Reading an antibody interface against a DUF4348 protein

A glutamate sits on a strand of our target, paired with arginines from the antibody's third heavy-chain loop. Elsewhere in the site lie more acidic side chains, several tyrosines and a glycine-rich loop. The target is a DUF4348 domain-containing protein from Catalimonadaceae, and the sequence here may be just one domain of it.

Target sequence: MKSVQQRSVVRWGLYLALLTSAACKSANVGTAKEDFQEFYQRFLTDSLFQMERVQFPLPGERVSADGEDTDYQWTKDEWIMLKEFDLDSTQFKRDLQVTDTLVTDEIYTPGAGFYFKMVYEPIKRKWYLVYLVDQSL

Starting antibody Fv: VH: QVQLVQSGAEVKKPGASVKVSCKASGYTFTFEYIHWVRQAPGQGLEWMGYIRTHDDSAKYNEKFKGKATMTSDTSASTAYMELSSLRSDDTAVYYCARTNIYRPLMRYWGQGTTVTVSS VL: DIVMTQSPSTLSASVGDRVTITCKASQSINIRLAWYQQKPGKAPKLLISDFTTLKSGVPSRFSGSGSGTEFTLTISSLQPDDFATYFCQQSRSGPSTFGQGTKLEIK

Folding the sequences together gives this model.
Amino acid sequence: MKSVQQRSVVRWGLYLALLTSAACKSANVGTAKEDFQEFYQRFLTDSLFQMERVQFPLPGERVSADGEDTDYQWTKDEWIMLKEFDLDSTQFKRDLQVTDTLVTDEIYTPGAGFYFKMVYEPIKRKWYLVYLVDQSL
Amino acid sequence: QVQLVQSGAEVKKPGASVKVSCKASGYTFTFEYIHWVRQAPGQGLEWMGYIRTHDDSAKYNEKFKGKATMTSDTSASTAYMELSSLRSDDTAVYYCARTNIYRPLMRYWGQGTTVTVSS
Amino acid sequence: DIVMTQSPSTLSASVGDRVTITCKASQSINIRLAWYQQKPGKAPKLLISDFTTLKSGVPSRFSGSGSGTEFTLTISSLQPDDFATYFCQQSRSGPSTFGQGTKLEIK
């Protein structure tokens, strides 16, 4: 059985009605802070982009092969692409908190022991995955 | 392996001060917090405050402002807590515990330092 | 500050019993509850994070449940090694706060 990091499929439910009000605004994208929602949509769908936006070696926590919940660092070579988590068919709950300087995305199951947390921070005005908790075994 | 080792037990008279140390080893997170937690004899756990080791910023439980001073020495990977103007009701075990900015869970604890204040 | 209230303060039980310990928060803490076990003379040990997640090496007879303001720790079949004091802790907001503790005494 593989953890969520070792699985190839994670999905979001997304409501897009708010995007119909978009107006063309003249902005210098090269100097502007990257929008998290636009970053995240691409991050979860483009494997090359994801690899560029993970801070390797990525610190975090993982249940080891020995069953211990330990500090861990993911390397580029072992990385399996994160994809949208399918929330429509499961008992999973999600807590997404977005601020200008920190985003946390937590996915968990009450009573079943699954817990997955992704932490994002801006570095030079671009979003990066900087910390991962994978207790999905 | 994360490990927190605290300084040894102290016996002090009322009015004295004491400085407890907490030496950390075993990981390389960008930011970490060292919390101090008090446990009086037969009592529960009471959060006293923390020191953020990266920039030495501290936050105190209002109850302990003026009593406790929290500092760190990043070159020694050591946090300190000084208690001033000791009274007998400061008798307790003082624990350090480690969290990081991303997980506010106290997974790693020092062994505790017993401070006894008696005349 | 969020006040955490545990019940009971002391619980006496026999080996093999199913026991429950309750922790109530003065306001919603979502899932941000942890359970600790403390044996005499030792530092607390984290058992459960995020109200239900068992830490590695913690026996499966321990479980957590609840949500919002009321949470329970359950030991399904009490063992002699489970004699200890148990604390809950919230980490949702402000200074993190602990419950006052529940001393579990084994007959």
């Amino acid at each position: 059985m593989k953890s969520v990091q070792q699985r190839s499929v994670v999905r979001w439910g997304l409501y897009l009605a708010l995007l119909t009000s978009a107006a063309c605004k003249s902005a210098n994208v090269g100097t502007a802070k990257e929008d998290f929602q636009e970053f995240y949509q691409r991050f979860l769908t483009d494997s090359l982009f994801q690899m560029e936006r993970v801070q390797f070696p990525l610190p975090g926590e993982r249940v080891s092969a020995d069953g211990e919940d330990t500090d861990y660092q993911w390397t580029k070579d072992e990385w399996i692409m994160l994809k949208e988590f399918d929330l429509d068919s499961t008992q999973f709950k999600r807590d997404l908190q977005v601020t200008d300087t920190l985003v946390t995305d937590e996915i968990y199951t009450p009573g079943a022991g699954f817990y997955f947390k992704m932490v994002y921070e801006p570095i030079k005005r671009k979003w990066y995955l900087v910390y991962l908790v994978d207790q999905s075994l | 392996q994360v490990q927190l080792v605290q300084s040894g037990a102290e016996v002090k008279k009322p009015g004295a001060s004491v400085k407890v140390s907490c030496k950390a080893s075993g990981y390389t997170f960008t930011f970490e917090y060292i919390h101090w937690v008090r446990q009086a004899p037969g009592q529960g756990l009471e959060w006293m405050g923390y020191i953020r080791t990266h920039d030495d910023s501290a936050k105190y439980n209002e109850k302990f402002k003026g009593k406790a001073t929290m500092t760190s020495d990043t070159s020694a990977s050591t946090a300190y807590m000084e208690l001033s103007s000791l009274r007998s009701d400061d008798t307790a075990v003082y624990y350090c515990a480690r969290t990081n900015i991303y997980r506010p869970l106290m997974r790693y604890w020092g062994q505790g330092t017993t401070v006894t204040v008696s005349s | 500050d969020i006040v955490m209230t545990q019940s009971p303060s002391t619980l006496s039980a026999s080996v093999g019993d199913r026991v429950t310990i309750t922790c109530k928060a003065s306001q919603s803490i979502n899932i941000r509850l942890a359970w600790y076990q403390q044996k005499p003379g030792k530092a607390p040990k984290l058992l459960i994070s995020d109200f239900t997640t068992l830490k590695s090496g913690v026996p499966s007879r321990f479980s957590g449940s609840g949500s919002g303001t009321e949470f329970t720790l359950t030991i399904s079949s009490l063992q002699p090694d489970d004699f200890a004091t148990y604390f809950c802790q919230q980490s949702r907001s402000g200074p993190s706060t602990f419950g006052q503790g529940t001393k579990l005494e084994i007959k």

Every structure and every change in binding is computed rather than measured. Antibody residues are marked heavy or light, and numbering runs sequentially along each chain, without an antibody numbering scheme. Each round makes its replacements in the working design, the best so far, and is ranked against it.

1. Heavy R103, in CDR-H3, forms a salt bridge with target E61, hydrogen-bonds to target Y115, and rests against both as well as target Y131 and V133. Does heavy R103T weaken or strengthen the association? It weakens it, the prediction says. The variant has no reliable pose, but threonine is probably too short to span the glutamate and its hydrophobic neighbours. We keep the starting design.

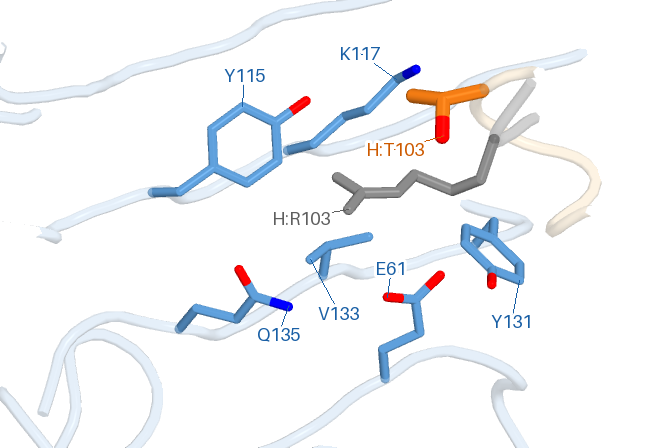
Heavy R103T is laid onto the earlier pose near target E61, Y115, Y131 and V133, with the old side chain gray, the new one orange and target residues blue. Each close-up shows one of several predicted models, with close polar atoms joined by dashes; the text goes by what most predictions agree on, which may be fewer bonds.

2. In the same loop, heavy R107 makes salt bridges with target E61 and D71. What is the outcome of heavy R107E? A reduction in predicted binding. We cannot place the new side chain with confidence, though a negative charge facing these carboxylates would presumably turn attraction into repulsion. The arginine stays.

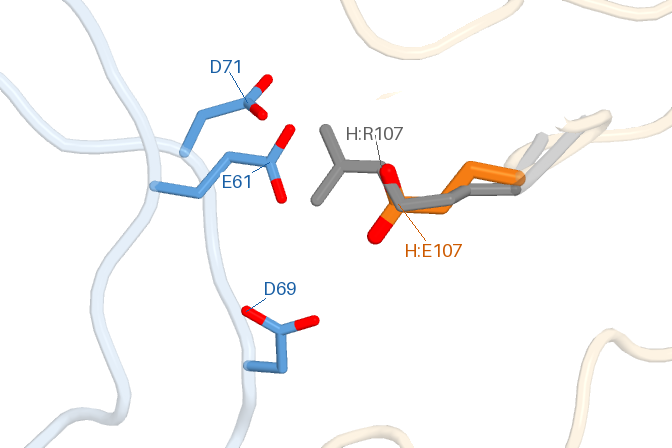
Heavy R107E is overlaid on the earlier pose beside target E61, D69 and D71.

3. Also in CDR-H3, heavy N100 hydrogen-bonds to target Y131, while heavy Y108 grazes target D71. With heavy N100I and Y108R together, is binding tightened or loosened? Loosened, by the look of the prediction, so neither is kept. No dependable pose emerges. An isoleucine side chain cannot make asparagine's hydrogen bond, which may matter, but we cannot divide the blame between the replacements.

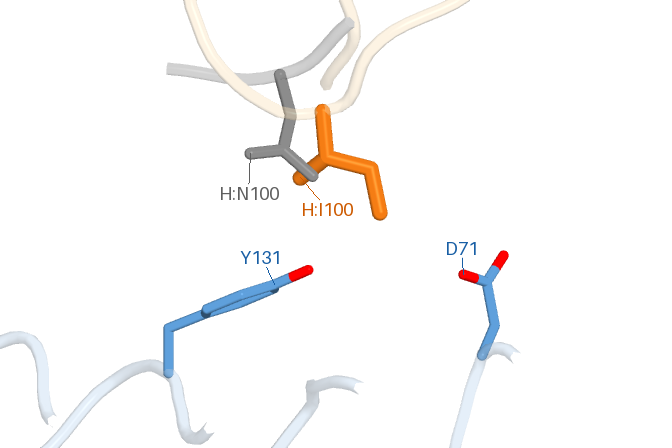
Heavy N100I is set on the earlier pose with target D71 and Y131.

4. Heavy Y102, in CDR-H3, lies against target V119, E121, V130 and Y131, with a hydrogen bond to that glutamate and a backbone hydrogen bond to target K117. Is heavy Y102I good news or bad? Bad news: predicted binding suffers, and we keep the tyrosine. The new contacts are uncertain, but branched isoleucine offers neither a flat ring nor a hydroxyl, and this patch may want both.

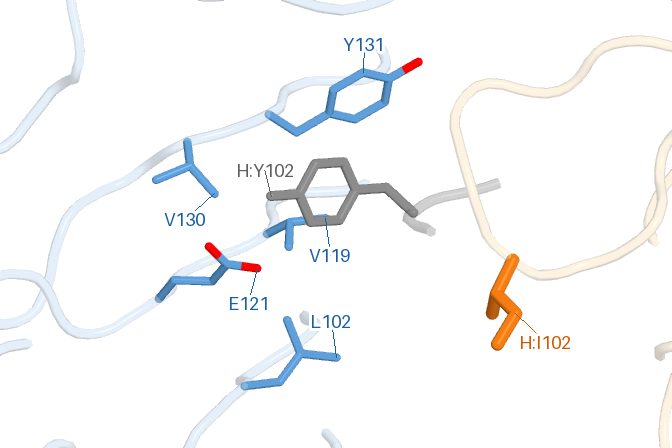
Heavy Y102I is placed on the earlier pose among target V119, E121, V130 and Y131.

5. Take that same tyrosine together with heavy Y27, which brushes target D71 from CDR-H1. Do heavy Y27L and Y102P give a better, worse or equivalent binder? A worse one, as modelled, and both are dropped. There is no trustworthy pose to inspect. Proline removes the aromatic ring and the backbone NH and constrains the loop, all plausible costs, although heavy Y27L may contribute too.

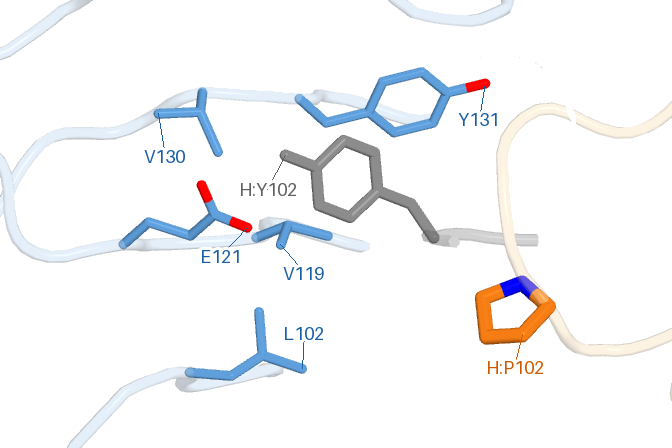
Heavy Y102P is overlaid on the earlier pose near target V119, E121, V130 and Y131.

6. Light K55, in CDR-L2, lies against target D69 and forms a salt bridge with it. Does light K55F weaken or strengthen the association? It is predicted to weaken it, so the lysine stays. The variant's placement is unresolved, but phenylalanine would likely leave an acidic stretch of the target facing a greasy ring in place of a complementary charge.

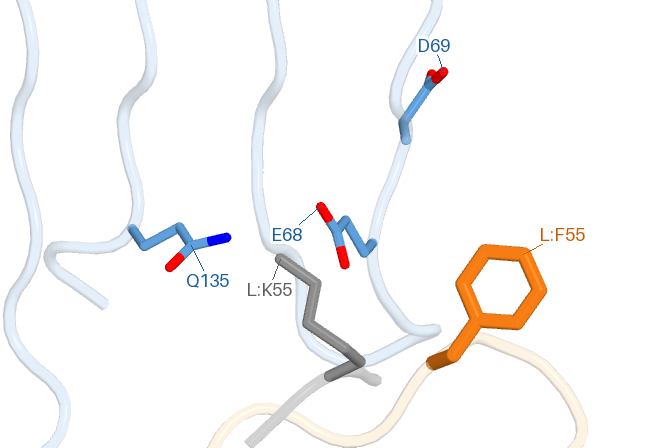
Light K55F is shown with target E68, D69 and Q135.

7. Return to heavy Y102, with its ring against target V119, V130 and Y131 and its hydrogen bond to target E121. What comes of heavy Y102M? A reduction in computed binding, and the working design stands. With no firm pose, we can only infer that a flexible hydrophobic chain is a poor substitute for a rigid ring with a polar tip.

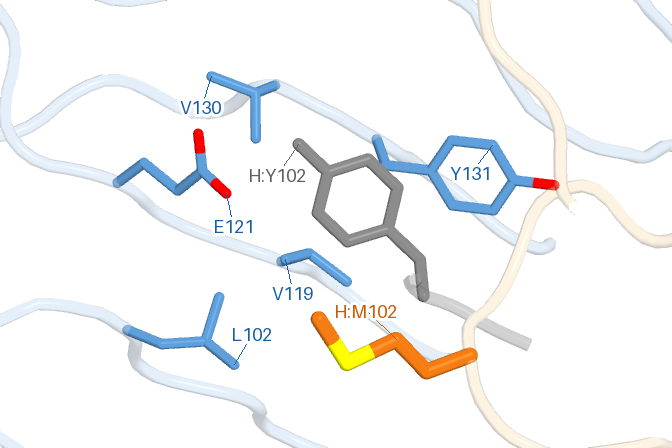
Heavy Y102M is set on the earlier pose beside target V119, E121, V130 and Y131.

8. Light D50, in CDR-L2, leans on target Y115 and sits near the like charge of target E106. With light D50L, is binding tightened or loosened? Loosened, according to the prediction, so the aspartate remains. The leucine cannot be located reliably, and the contacts do not explain why removing an apparent repulsion should hurt.

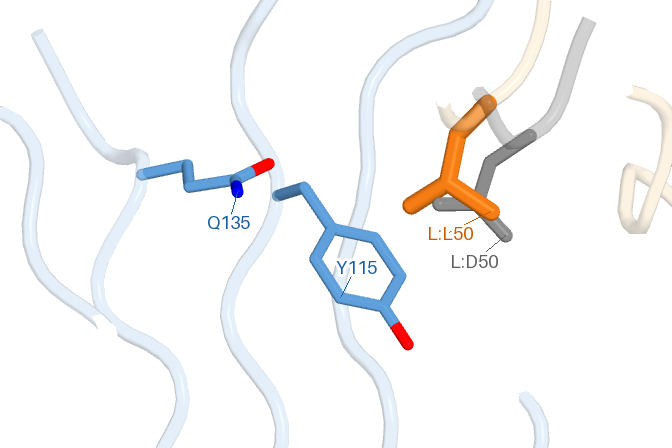
Light D50L appears beside target Y115 and Q135.

9. Further along CDR-L2, light T53 makes only glancing contact with target G113, Y115 and Q135. Is light T53I good news or bad? Very good news: predicted binding rises greatly. The isoleucine settles against target G113 and Y115. It keeps threonine's branched shape while trading the hydroxyl for more hydrocarbon, which probably fills a loosely occupied space beside the aromatic ring. This variant becomes the working design.

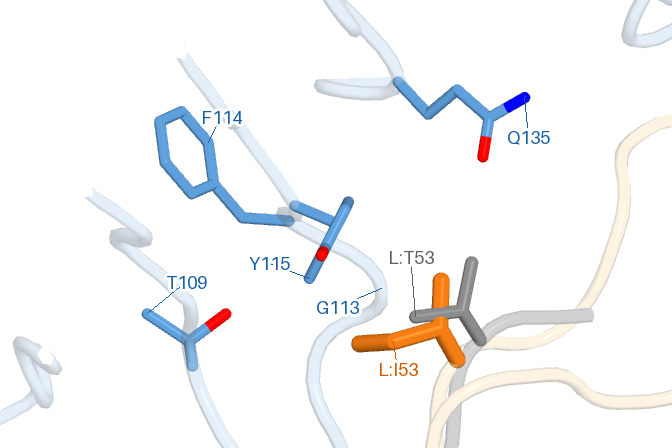
Light T53I is shown with target T109, G113, F114, Y115 and Q135.

10. Heavy Y102 still covers the patch around target V119, V130 and Y131 and hydrogen-bonds to target E121. Does heavy Y102L give a better, worse or equivalent binder? A far worse one, as computed, and we discard it. No convincing pose is found. Leucine now joins isoleucine and methionine in suggesting that hydrophobicity alone is insufficient here, though we have not separated the ring's contribution from the hydroxyl's.

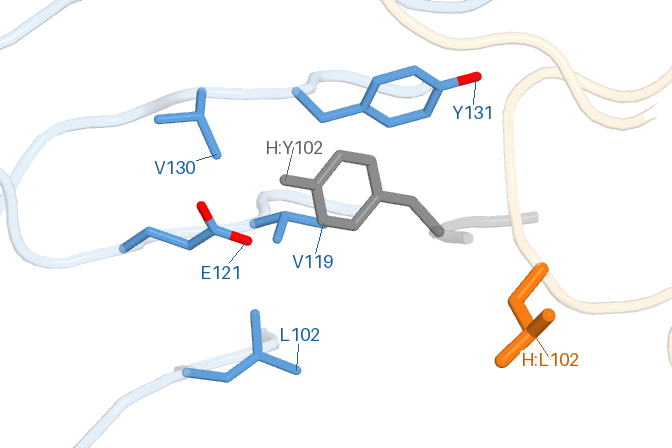
Heavy Y102L is laid onto the earlier pose among target V119, E121, V130 and Y131.

11. Heavy N100 now both touches and hydrogen-bonds to target Y131. Heavy R107 pairs with target E61 and D71, lies along target D69 and T70, and hydrogen-bonds to the backbone of target D69. Do heavy N100L and R107D weaken or strengthen the association? They weaken it sharply in the prediction, and neither is retained. The new geometry is unclear. An acid among acids is a likely cost, as in round 2, but the lost asparagine may add to it.

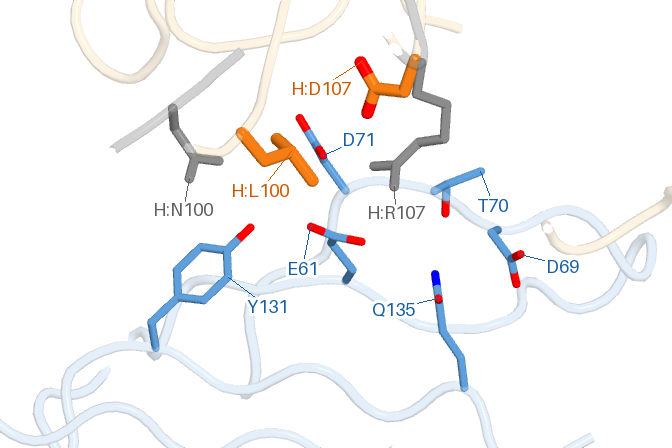
Heavy R107D and N100L are overlaid on the earlier pose with target E61, D69, D71 and Y131.

12. Consider heavy R107 in that acidic cluster, along with light D50 against target Y115. What is the outcome of heavy R107K with light D50T? A large reduction in predicted binding, so both are set aside. Yet lysine keeps the salt bridges to target E61 and D71, and threonine still meets target Y115. What disappears is the arginine's packing and its bond to the target backbone, along with hydrogen bonds from heavy R103 to target Y115 and light T52 to target G111. Other contacts appear, including a salt bridge from light R32 to target D95. Charge alone may not replace arginine's broad, flat end, but light D50T could equally be responsible.

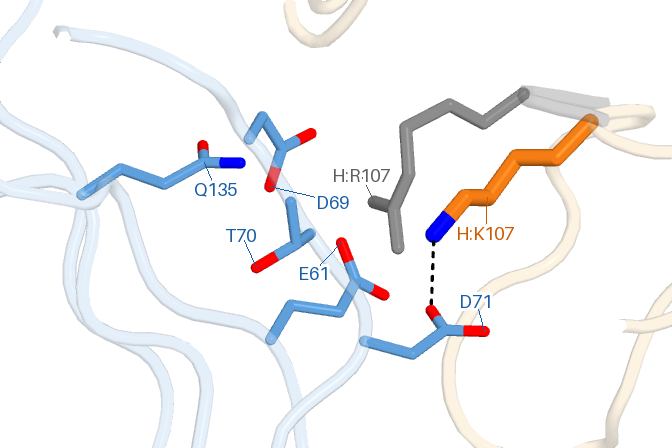
Heavy R107K is shown among target E61, D69, T70 and D71.

13. Heavy R103 still has its salt bridge to target E61, its hydrogen bond to target Y115, and its contacts with target Y131 and V133. With heavy R103H, is binding tightened or loosened? Tightened, by the look of the prediction. Histidine hydrogen-bonds to target E61 and nestles against it and target Y115 and V133, while heavy N100 loses its hydrogen bond to target Y131. A salt bridge here is apparently dispensable. A compact polar ring may supply both the reach and the packing that threonine lacks. We carry it forward.

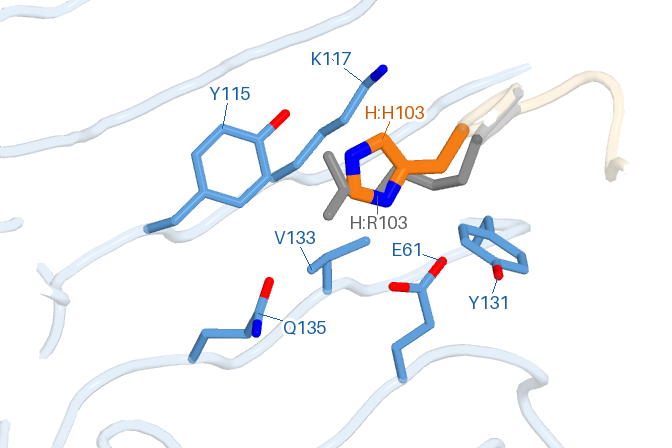
Heavy R103H appears with target E61, Y115, Y131 and V133.

14. Target E61 now has a hydrogen bond with heavy H103 and a salt bridge with heavy R107, which also pairs with target D71. Are heavy H103R and R107E good news or bad? Bad news: predicted binding falls steeply, and the working design is unchanged. The pose is too uncertain to read, but the pair undoes the previous gain and repeats the charge reversal of round 2, so both probably contribute.

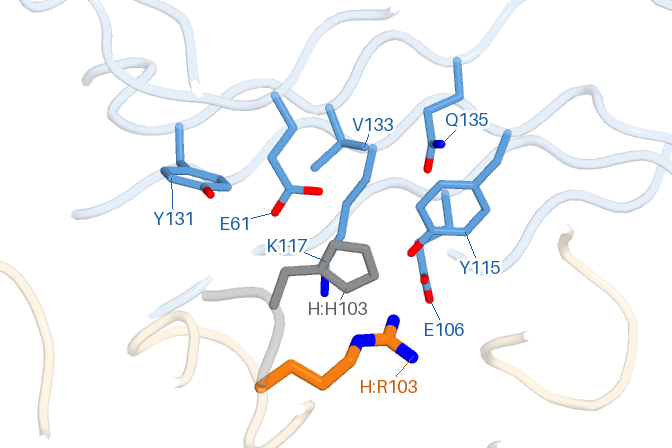
Heavy H103R is placed on the earlier pose near target E61, Y115, Y131 and V133.

15. Heavy F31, in CDR-H1, has no consistent contact with the target. Does heavy F31Y give a better, worse or equivalent binder? About equivalent, as modelled. Tyrosine finds no lasting partner either, which likely explains why its hydroxyl matters so little. A contact between heavy Y27 and target Q73 is lost without evident cost. We stay with phenylalanine.

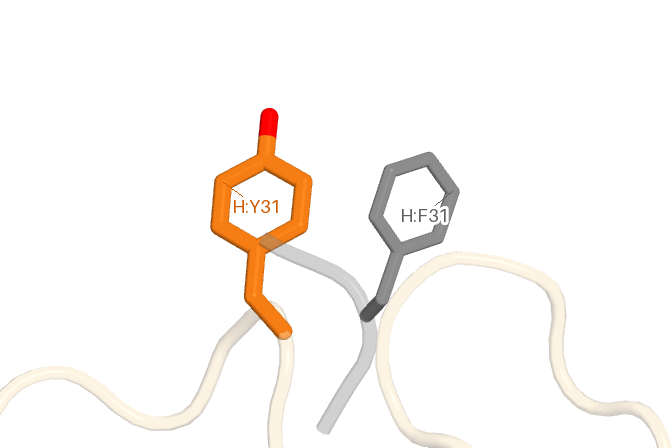
Heavy F31Y is shown with no target residue close enough to draw.

16. Light D50 remains against target Y115 and close to target E106. Does light D50A weaken or strengthen the association? It is predicted to weaken it greatly, so we keep the aspartate. Alanine makes no sustained target contact, and heavy Y27 leaves target Q73, although light R32 gains a salt bridge to target D95. Lost packing may matter, but the larger leucine also ranks worse. Perhaps aspartate's shape and polarity help organize the loop, something these contacts cannot establish.

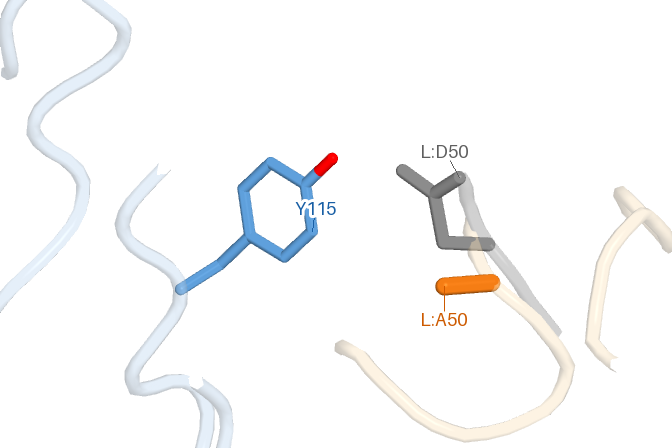
Light D50A appears next to target Y115.

17. Heavy H54, in CDR-H2, has no regular target partner, and heavy Y108 only skims target T70 and D71. What is the outcome of heavy H54R with Y108K? An improvement in predicted binding, and both enter the working design. The arginine finds no stable contact, the lysine just grazes target D69, and heavy Y27 and F29 lose their contacts with target Q73 and P59, respectively. None of that explains the gain. Added positive charge may suit this acidic surface at a distance, but neither replacement can take the credit alone.

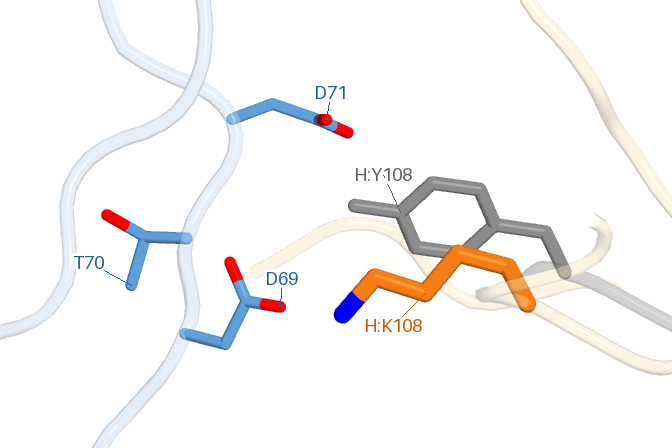
Heavy Y108K is shown near target D69, T70 and D71.

The best design overall carries light T53I with heavy H54R, R103H and Y108K. It ranks far above the start in predicted binding, and its interface is modelled with confidence.

Final sequence: VH: QVQLVQSGAEVKKPGASVKVSCKASGYTFTFEYIHWVRQAPGQGLEWMGYIRTRDDSAKYNEKFKGKATMTSDTSASTAYMELSSLRSDDTAVYYCARTNIYHPLMRKWGQGTTVTVSS VL: DIVMTQSPSTLSASVGDRVTITCKASQSINIRLAWYQQKPGKAPKLLISDFTILKSGVPSRFSGSGSGTEFTLTISSLQPDDFATYFCQQSRSGPSTFGQGTKLEIK

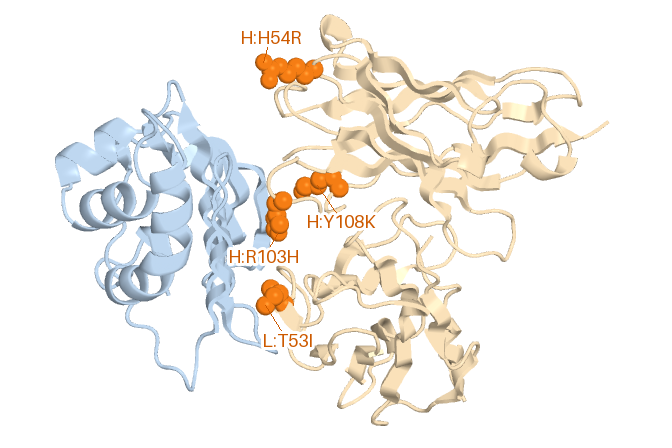
The whole final complex shows the target in pale blue, the binder in pale orange and the side chains that differ from the start as orange spheres.

So what does this target want? In CDR-H3, the predictions favor tyrosine at heavy 102, covering the patch around target V119, V130 and Y131 while hydrogen-bonding to target E121. They favor histidine at heavy 103, a polar ring that meets target E61, Y115 and V133, and arginine at heavy 107, facing target E61, D69 and D71. In CDR-L2 they prefer hydrophobic isoleucine at light 53 against target Y115, lysine over phenylalanine at light 55, and aspartate at light 50 despite the nearby like charge. Basic residues at heavy 54 and 108 are supported only as a pair, and the case for keeping heavy N100 also rests on paired replacements.

The same predictions argue against an acid at heavy 107, an aliphatic stand-in at heavy 102, a side chain as short as threonine at heavy 103, and removing light D50 merely because its charge looks out of place.